A binder at this site has to cover greasy side chains while also accommodating the acidic and basic groups scattered among them. The surface, made of a helix, strands and loops, belongs to a thiamine-binding protein domain-containing protein from Pichia kudriavzevii, and the binder is a nanobody. All structures and binding effects here are model predictions, and experiments might show otherwise.

Target sequence: MRINFRANRQITIAINTALIIGHFHPKRNTRMHCLADVAITPIGPIDSIEKALELAKPLLEASGQEYVIHDGGFTIDAEWKDAMTLVGQIHEHLHKSGFVRVHSDMRVGTRTDKAQTMQDKINVVEKKLKQ

Starting nanobody: QVQLQESGGGLVQAGGSLRLSCAASGSTFNIKLLGWYRQAPGKQRELVAVIFLGYKLYADSVKGRFTISRDNAKNTVYLQMDSLRPEDTAVYYCNAEDQFRPDEEYWGQGTQVTVSS

Co-folded model of the target and the binder:
């Protein structure tokens, strides 16, 4: 993998005038990568987190984001805004599918000192289990 | 600050079953990784089972016999231990790690499990 990071010398520029608000938002080098763990709970006569996850899966797949579905919900490995947008789209889809109330507990982590992917966290735990 | 309290230990015959509970209280919103460790007499503490972002991972020595689970409404993690063997005798500790502060670990006081032959 080639490293082309010149952004470090440019990150201190934070100029915000009326002309640049929103149009000069910091480039993609200011986008914030996150791991978002979402426990999604439909509330009402339809009583199935399994059904909710089944309905969410096509949206997760279509998003192009890295994700993992687990028995407590799903985790999204993506840029912050994309992750939050995707969760909103999943809620909307569940409502359109007949769930009148949907609750999500979310835990979102970010860090700037190193990359952190879902597989990295799994690998650390697996190493501990072999010790 | 998170506080962990184990319960459910005791004396059981080989081949028997026991269910450990770990109740978490306090500021539990940031806790993502919950696990069980054990320490047998004269041995180092070892990780036995973890529930992490819905994944359930086990040490090879307990796969197929132990099951970790979580009840989010009660902030409680369970370890169901089946087909117990004398080598499972240990003090079992609940452990929790903060998702965002990996240097912050929380430990329970431990619960004794004794498996008689």
């Amino acid at each position: 993998m080639r490293i082309n990071f010149r952004a470090n010398r440019q990150i201190t520029i934070a100029i915000n005038t009326a002309l640049i608000i929103g149009h000069f938002h910091p480039k993609r080098n200011t986008r914030m990568h996150c791991l978002a763990d979402v426990a999604i709970t439909p509330i009402g006569p339809i009583d199935s987190i399994e059904k909710a996850l089944e309905l969410a899966k096509p949206l997760l797949e279509a998003s192009g984001q890295e994700y993992v579905i687990h028995d407590g919900g799903f985790t999204i490995d993506a840029e912050w805004k994309d992750a939050m947008t995707l969760v909103g789209q999943i809620h909307e889809h569940l409502h359109k599918s007949g769930f009148v109330r949907v609750h999500s507990d979310m835990r979102v982590g970010t860090r700037t000192d190193k990359a952190q992917t879902m597989q990295d966290k799994i690998n650390v735990v697996e190493k501990k289990l072999k010790q | 600050q998170v506080q962990l309290q184990e319960s459910g230990g005791g004396l059981v015959q080989a081949g028997g079953s026991l269910r450990l509970s770990c109740a978490a209280s306090g500021s539990t919103f940031n806790i993502k990784l919950l696990g069980w460790y054990r320490q047998a007499p004269g041995k180092q503490r070892e990780l036995v089972a973890v529930i992490f972002l819905g994944y359930k991972l086990y040490a090879d020595s307990v796969k197929g016999r132990f099951t970790i689970s979580r009840d989010n409404a009660k902030n409680t993690v369970y370890l169901q231990m089946d087909s117990l063997r004398p080598e499972d005798t240990a003090v079992y500790y609940c452990n929790a790690e903060d998702q965002f502060r990996p240097d912050e670990e929380y430990w329970g006081q431990g619960t004794q499990v004794t498996v008689s032959s």

Numbering is sequential along each chain, with no antibody scheme applied. Mutations are always in the binder, and each trial is compared with the baseline, the best design up to that point.

Trial 1. Is the effect of N30D/V50P/G54S/Y58I on affinity positive, negative, or null?

Prediction: Negative, and the variant cannot be placed reliably on the target. In the baseline, V50 in CDR2 rests against target V125, while N30, G54 and Y58 only graze the surface. Proline removes a backbone hydrogen-bond donor and may distort CDR2, but any of the four mutations could be responsible.

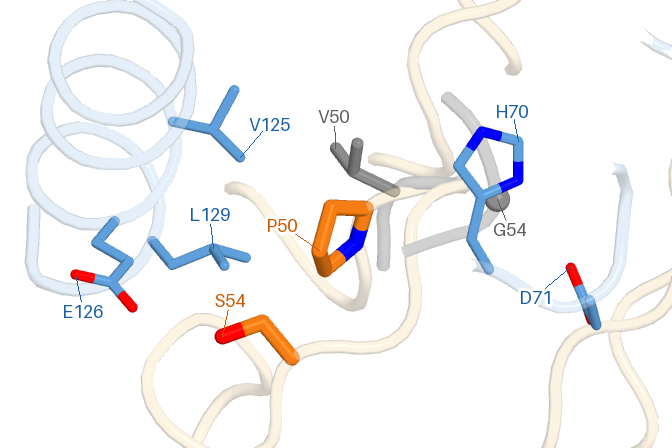
G54S and V50P laid onto the earlier pose near target H70, D71 and V125, with old side chains gray, new ones orange and target residues blue. These views use one predicted model apiece and draw its polar contacts as dashes; the text counts only contacts that most of the models share.

Trial 2. Would you expect G54V to destabilise the binder–target complex?

Prediction: No, the complex is likely stabilised. Glycine at this CDR2 position hardly reaches target H70 and D71, whereas valine sits against target V68 and H70, probably filling unused space with nonpolar surface. Elsewhere, binder N30 gains a hydrogen bond to target R107 and binder E97 a salt bridge to target K121, although binder L53 leaves target D37. G54V enters the baseline.

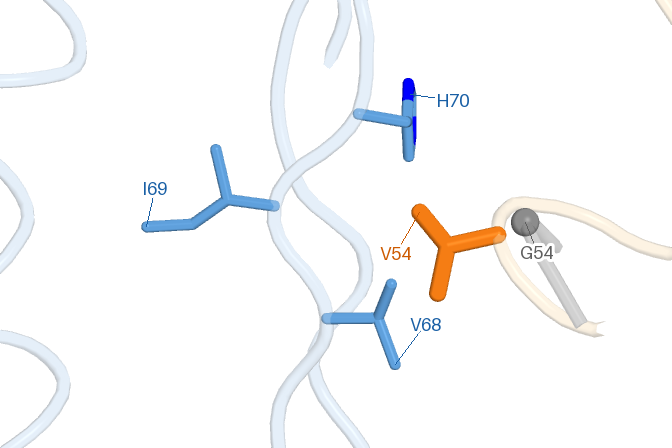
G54V beside target V68, I69 and H70, with the old binder laid onto the new pose.

Trial 3. What's the likely effect of N30D/L53S/V54I/Q99K?

Prediction: Likely a large loss in binding, with no dependable pose. In the baseline, L53 touches target V68 and M118, and serine would give up that nonpolar surface. The mutations also alter N30, which hydrogen-bonds to target R107, enlarge V54, and put a charge at the lightly engaged Q99. Their effects cannot be separated.

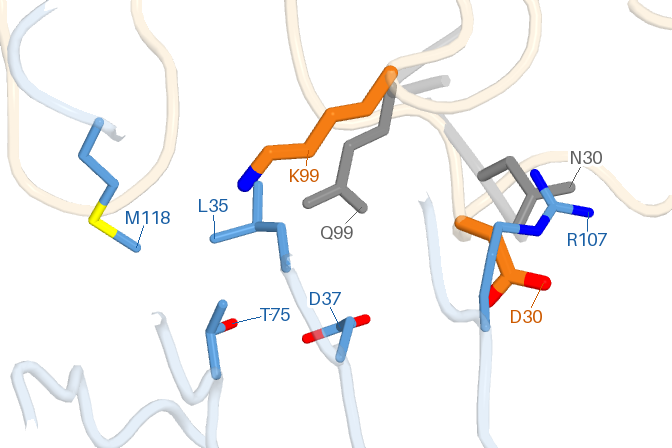
Q99K and N30D with target L35, D37, T75 and R107.

Trial 4. Is the effect of F29D/N30E/K32R/Y58D on affinity positive, negative, or null?

Prediction: Strongly negative, and the binding mode becomes uncertain. Three acids arrive together, two replacing aromatics that only brush the target and one replacing N30 beside target R107. That arginine might welcome an acid, but target D37 and D105 are also near CDR1 and could repel it. K32R keeps the charge that pairs with target D37, though its own effect is hidden here.

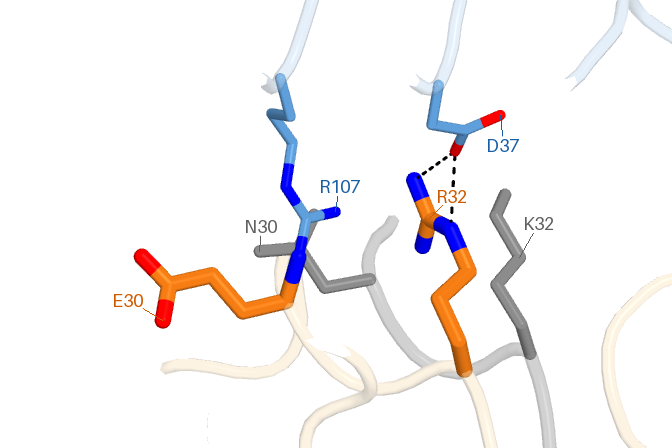
N30E and K32R with target D37 and R107.

Trial 5. Would you expect K32R/F52Y/E104I to destabilise the binder–target complex?

Prediction: No, the complex is likely stabilised by a wide margin. In CDR1, R32 keeps lysine's salt bridge to target D37 and also lies against target H70, as suits its broad, flat guanidinium group. In CDR2, Y52 retains phenylalanine's contacts with target K121 and I122 and adds M118. Position 104 makes no lasting contact before or after.

Binder L53 also reaches target T75, and binder D98 pairs with target R107. No single mutation can take the credit, and all three join the baseline.

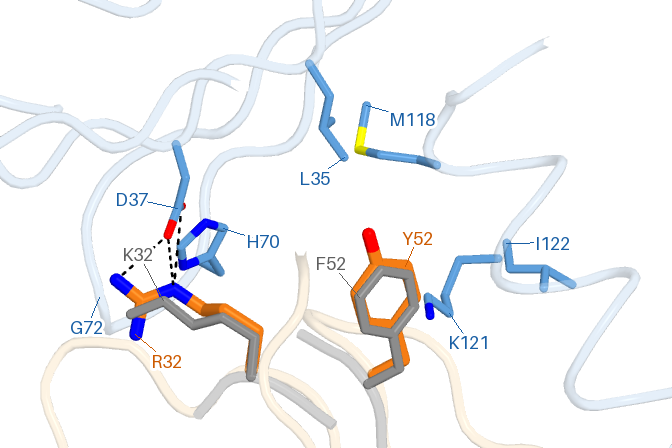
F52Y and K32R with target D37, H70, M118, K121 and I122.

Trial 6. What's the likely effect of F29S/R32H/Y55R?

Prediction: Likely a large loss in binding. H32 hydrogen-bonds to target D37 but, being shorter and mostly neutral, loses the salt bridge and the contact with target H70. In CDR2, R55 keeps target I122 but loses V68, a nonpolar pair probably better served by a ring. S29 gives up phenylalanine's contacts with target A39, D105 and R107.

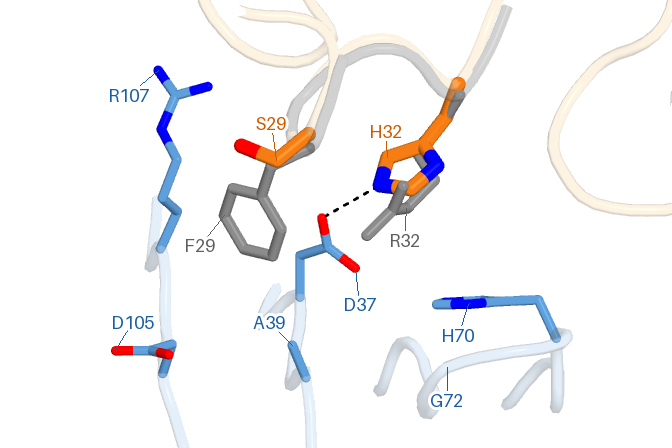
R32H and F29S with target D37, A39, H70, D105 and R107.

Trial 7. Is the effect of Q99L on affinity positive, negative, or null?

Prediction: Essentially null. This CDR3 side chain trades a contact with target L35 for one with D37, and binder N72 gains a hydrogen bond to the backbone of target D71. The exchange appears roughly even, and the baseline keeps Q99.

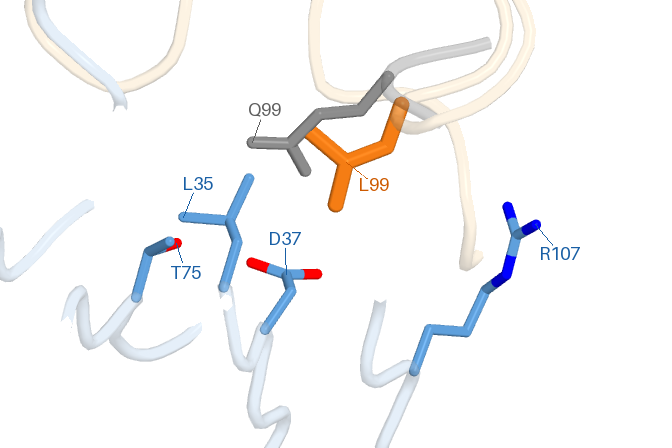
Q99L with target L35, D37, T75 and R107.

Trial 8. Would you expect F29K/L57M/Y58W/F100D to destabilise the binder–target complex?

Prediction: Yes, the complex is likely destabilised severely. F100 in CDR3 covers target L35, D37, R107, V108 and G109. Aspartate replaces all this with a salt bridge to R107, while binder D98 loses its own bridge to that residue. Losing the ring's coverage is a plausible cause, though K29 also sheds contacts. M57 adds target E126 to leucine's I122 and V125, and position 58 stays marginal.

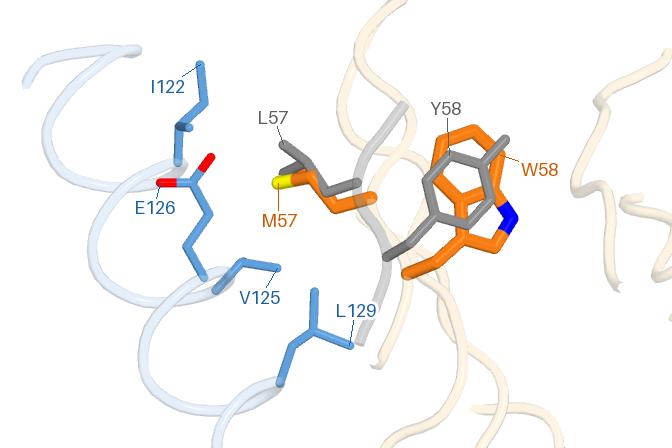
L57M and Y58W with target I122, V125, E126 and L129.

Trial 9. What's the likely effect of D103E?

Prediction: Likely a loss in binding. Neither acid at this CDR3 position makes steady contact with the target, although binder L53 loses touch with target T75. The contacts do not readily explain the result.

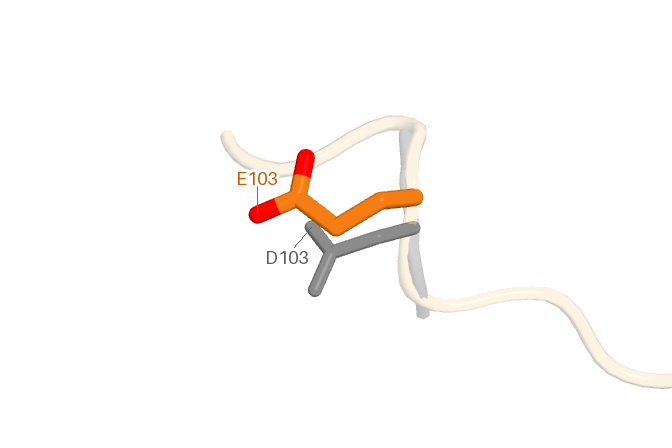
D103E, with no target residue close enough to be drawn.

Trial 10. Is the effect of N30Y/R32V/Y55I on affinity positive, negative, or null?

Prediction: Negative. Y30 keeps target R107 and adds a contact with D37 and a hydrogen bond to the M106 backbone. However, V32 cannot form arginine's salt bridge and scarcely reaches target D37, I55 loses target V68, and binder E97 parts from target K121. These losses seem to outweigh what the tyrosine brings.

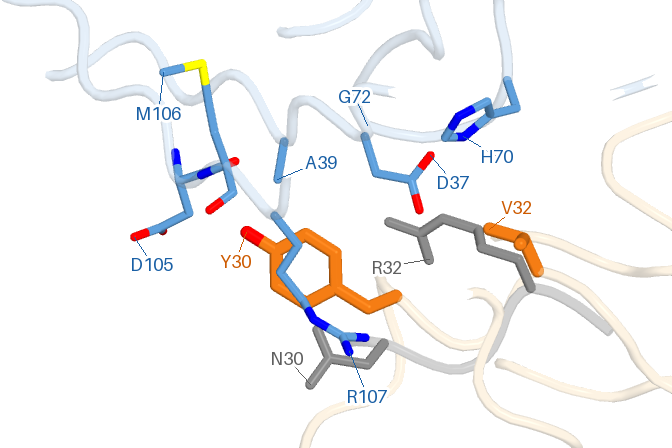
N30Y and R32V with target D37, H70, M106 and R107.

Trial 11. Would you expect Y55W/E97W/D98S to destabilise the binder–target complex?

Prediction: Yes, the complex is likely much less stable, and no reliable pose emerges. In the baseline's CDR3, E97 pairs with target K121 and K128, and D98 with target R107. Removing both acids probably leaves those positive charges without partners. Tryptophan may also be too bulky where Y55 meets target V68 and I122.

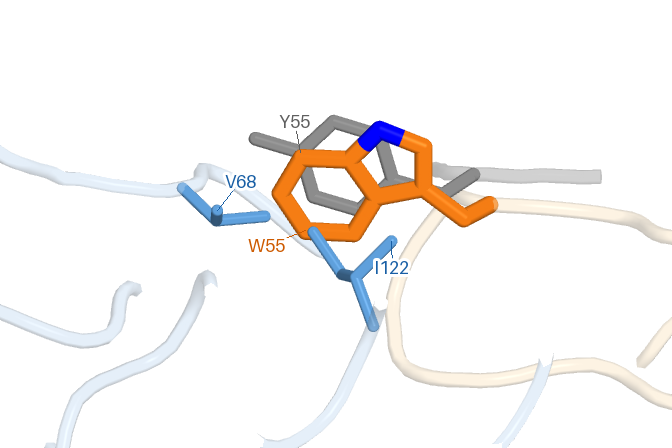
Y55W with target V68 and I122.

Trial 12. What's the likely effect of F29K/N30Y/L33D/Q99I?

Prediction: Likely a large loss in binding. Yet K29 forms a salt bridge with target D105, D33 forms one with target K121, and positions 30 and 99 keep their contacts with target R107 and L35. The contacts give no clear explanation. One possibility is that stripping water from the new charges, where nonpolar F29 and L33 stood, costs more than the bridges return.

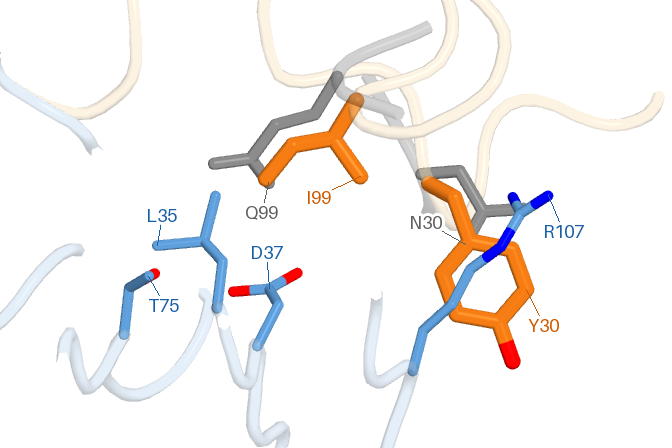
Q99I and N30Y with target L35, D37, T75 and R107.

Trial 13. Is the effect of R32T/V50S/Y52M/V54Q on affinity positive, negative, or null?

Prediction: Strongly negative, and the binder shifts on the target. T32 touches target L35 instead of pairing with D37. S50 nearly loses target V125, M52 exchanges target M118 for V125, and Q54 only skims the stretch around target V68. With the salt bridge gone and two valines made polar, several anchors probably loosen together.

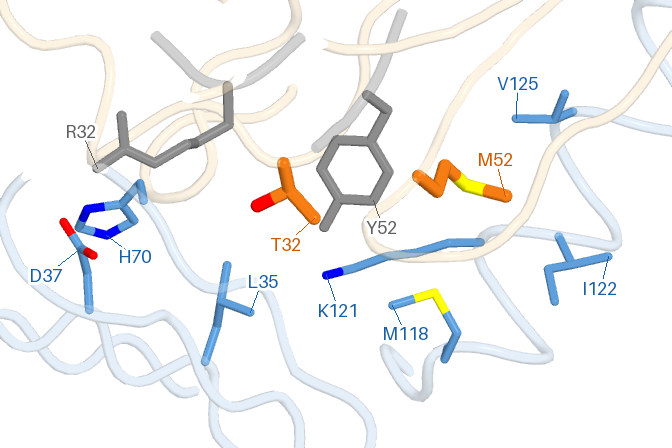
Y52M and R32T with target L35, D37, H70, M118 and V125.

Trial 14. Would you expect F29S/I31L/Q99L/E105Q to destabilise the binder–target complex?

Prediction: No, the complex is likely stabilised. S29 gives up contacts with target A39, D105 and R107, and L99 moves from target L35 to D37, a change that was neutral alone in trial 7. Positions 31 and 105 have no steady target contact in either form. The contacts leave the gain unexplained, though the F29 ring appears dispensable. All four mutations pass into the baseline.

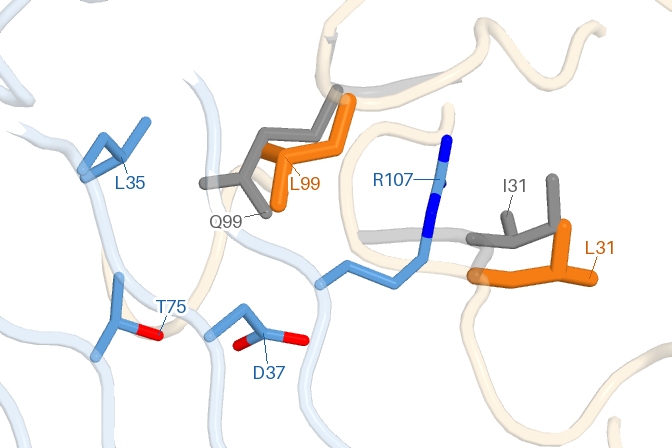
Q99L and I31L with target L35, D37, T75 and R107.

Trial 15. What's the likely effect of R32I/L57H/Y58V/F100Y?

Prediction: Likely a large loss in binding, with the pose left uncertain. Isoleucine cannot reproduce R32's salt bridge to target D37. Histidine brings polarity where L57 meets target V125 and E126, and tyrosine adds a hydroxyl to the closely surrounded F100 ring. Any of these could matter, while Y58 has little contact to lose.

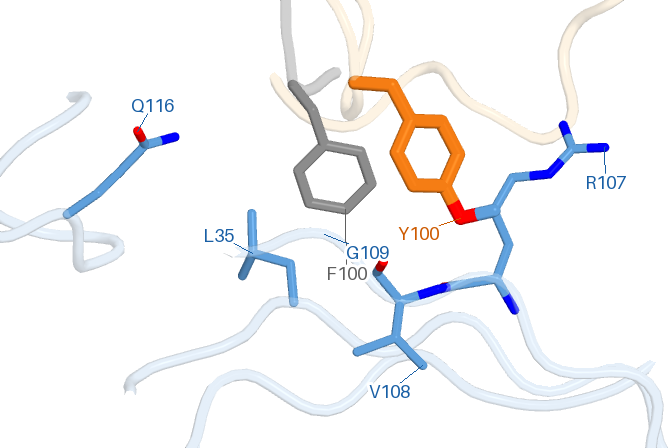
F100Y with target L35, R107, V108, G109 and Q116.

Trial 16. Is the effect of Y55F on affinity positive, negative, or null?

Prediction: About null. Phenylalanine keeps target V68 and I122 and also reaches target I3 and F5, without a net advantage. This suggests that the hydroxyl matters little in this nonpolar patch. The baseline retains Y55.

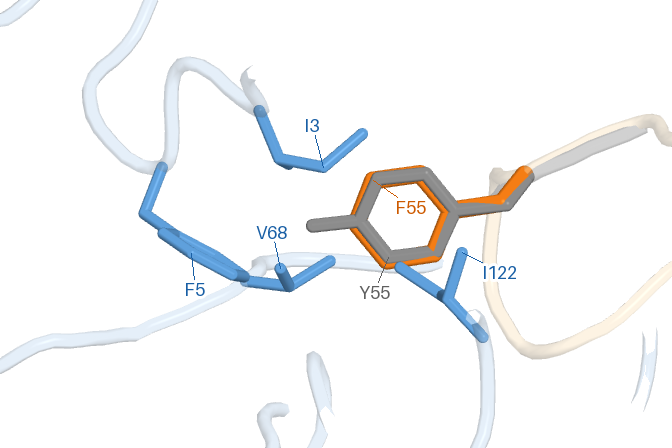
Y55F with target I3, F5, V68 and I122.

Trial 17. Would you expect R32H/V54G/Y55K/L99Q to destabilise the binder–target complex?

Prediction: Yes, the complex is likely destabilised greatly. H32 again has only a hydrogen bond where arginine made a salt bridge to target D37. G54 vacates target V68 and H70, undoing trial 2, K55 also loses V68, and Q99 makes only glancing contacts. New hydrogen bonds from binder N30 and N72 to target R107 and D71 apparently cannot compensate.

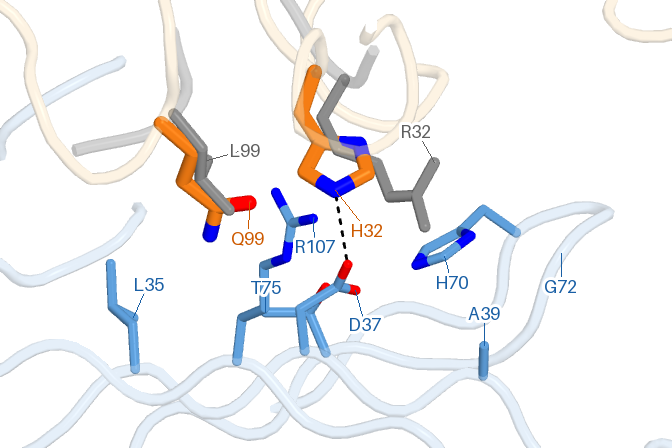
R32H and L99Q with target L35, D37, H70, G72 and R107.

Trial 18. What's the likely effect of F100W?

Prediction: Likely a large loss in binding. Tryptophan touches the same target residues as phenylalanine: L35, R107, V108 and G109. However, binder D98 loses its salt bridge to R107, which now hydrogen-bonds to binder S29 and N30. The larger ring may crowd this arginine and disturb its pairing.

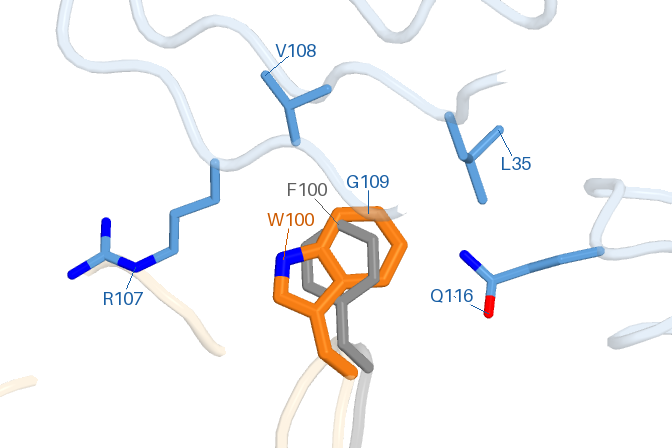
F100W with target L35, R107, V108 and G109.

The best design is the baseline from trial 14, which carries F29S/I31L/K32R/F52Y/G54V/Q99L/E104I/E105Q. It is predicted to bind far better than the starting nanobody, and its interface is modelled with confidence.

Final nanobody: QVQLQESGGGLVQAGGSLRLSCAASGSTSNLRLLGWYRQAPGKQRELVAVIYLVYKLYADSVKGRFTISRDNAKNTVYLQMDSLRPEDTAVYYCNAEDLFRPDIQYWGQGTQVTVSS

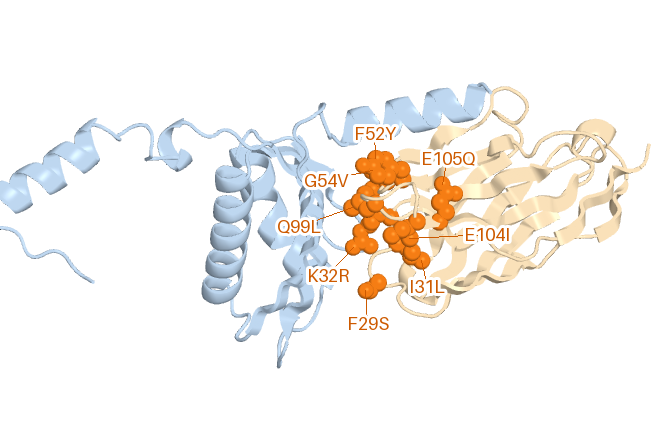
The final complex, with the target pale blue, the binder pale orange and side chains that differ from the start as orange spheres.

For this target, the predictions favor a largely nonpolar CDR2 supported by a few well-placed charges. Binder V50, Y52 and L57, with framework L47, cover the target helix from M118 to L129, and binder L53 spans target H70, T75 and M118. Position 54 does better with valine than glycine against target V68 and H70, and position 55 accepts tyrosine or phenylalanine against target V68 and I122. In CDR3, phenylalanine is favored at 100, over target L35 and R107 to G109.

The favored charges are binder R32 against target D37, binder E97 against target K121 and K128, and binder D98 against target R107. These preferences rest mostly on mutations made in groups, so they are less certain than those for V54 and F100.

The predictions argue against shorter, neutral side chains at 32, removing both acids at 97 and 98, and making the CDR2 contacts polar or charged. They also disfavor tryptophan at 100 and glutamate at 103. Extra contacts alone are a poor guide, since variants that exchanged nonpolar side chains for new salt bridges are predicted to bind much more weakly.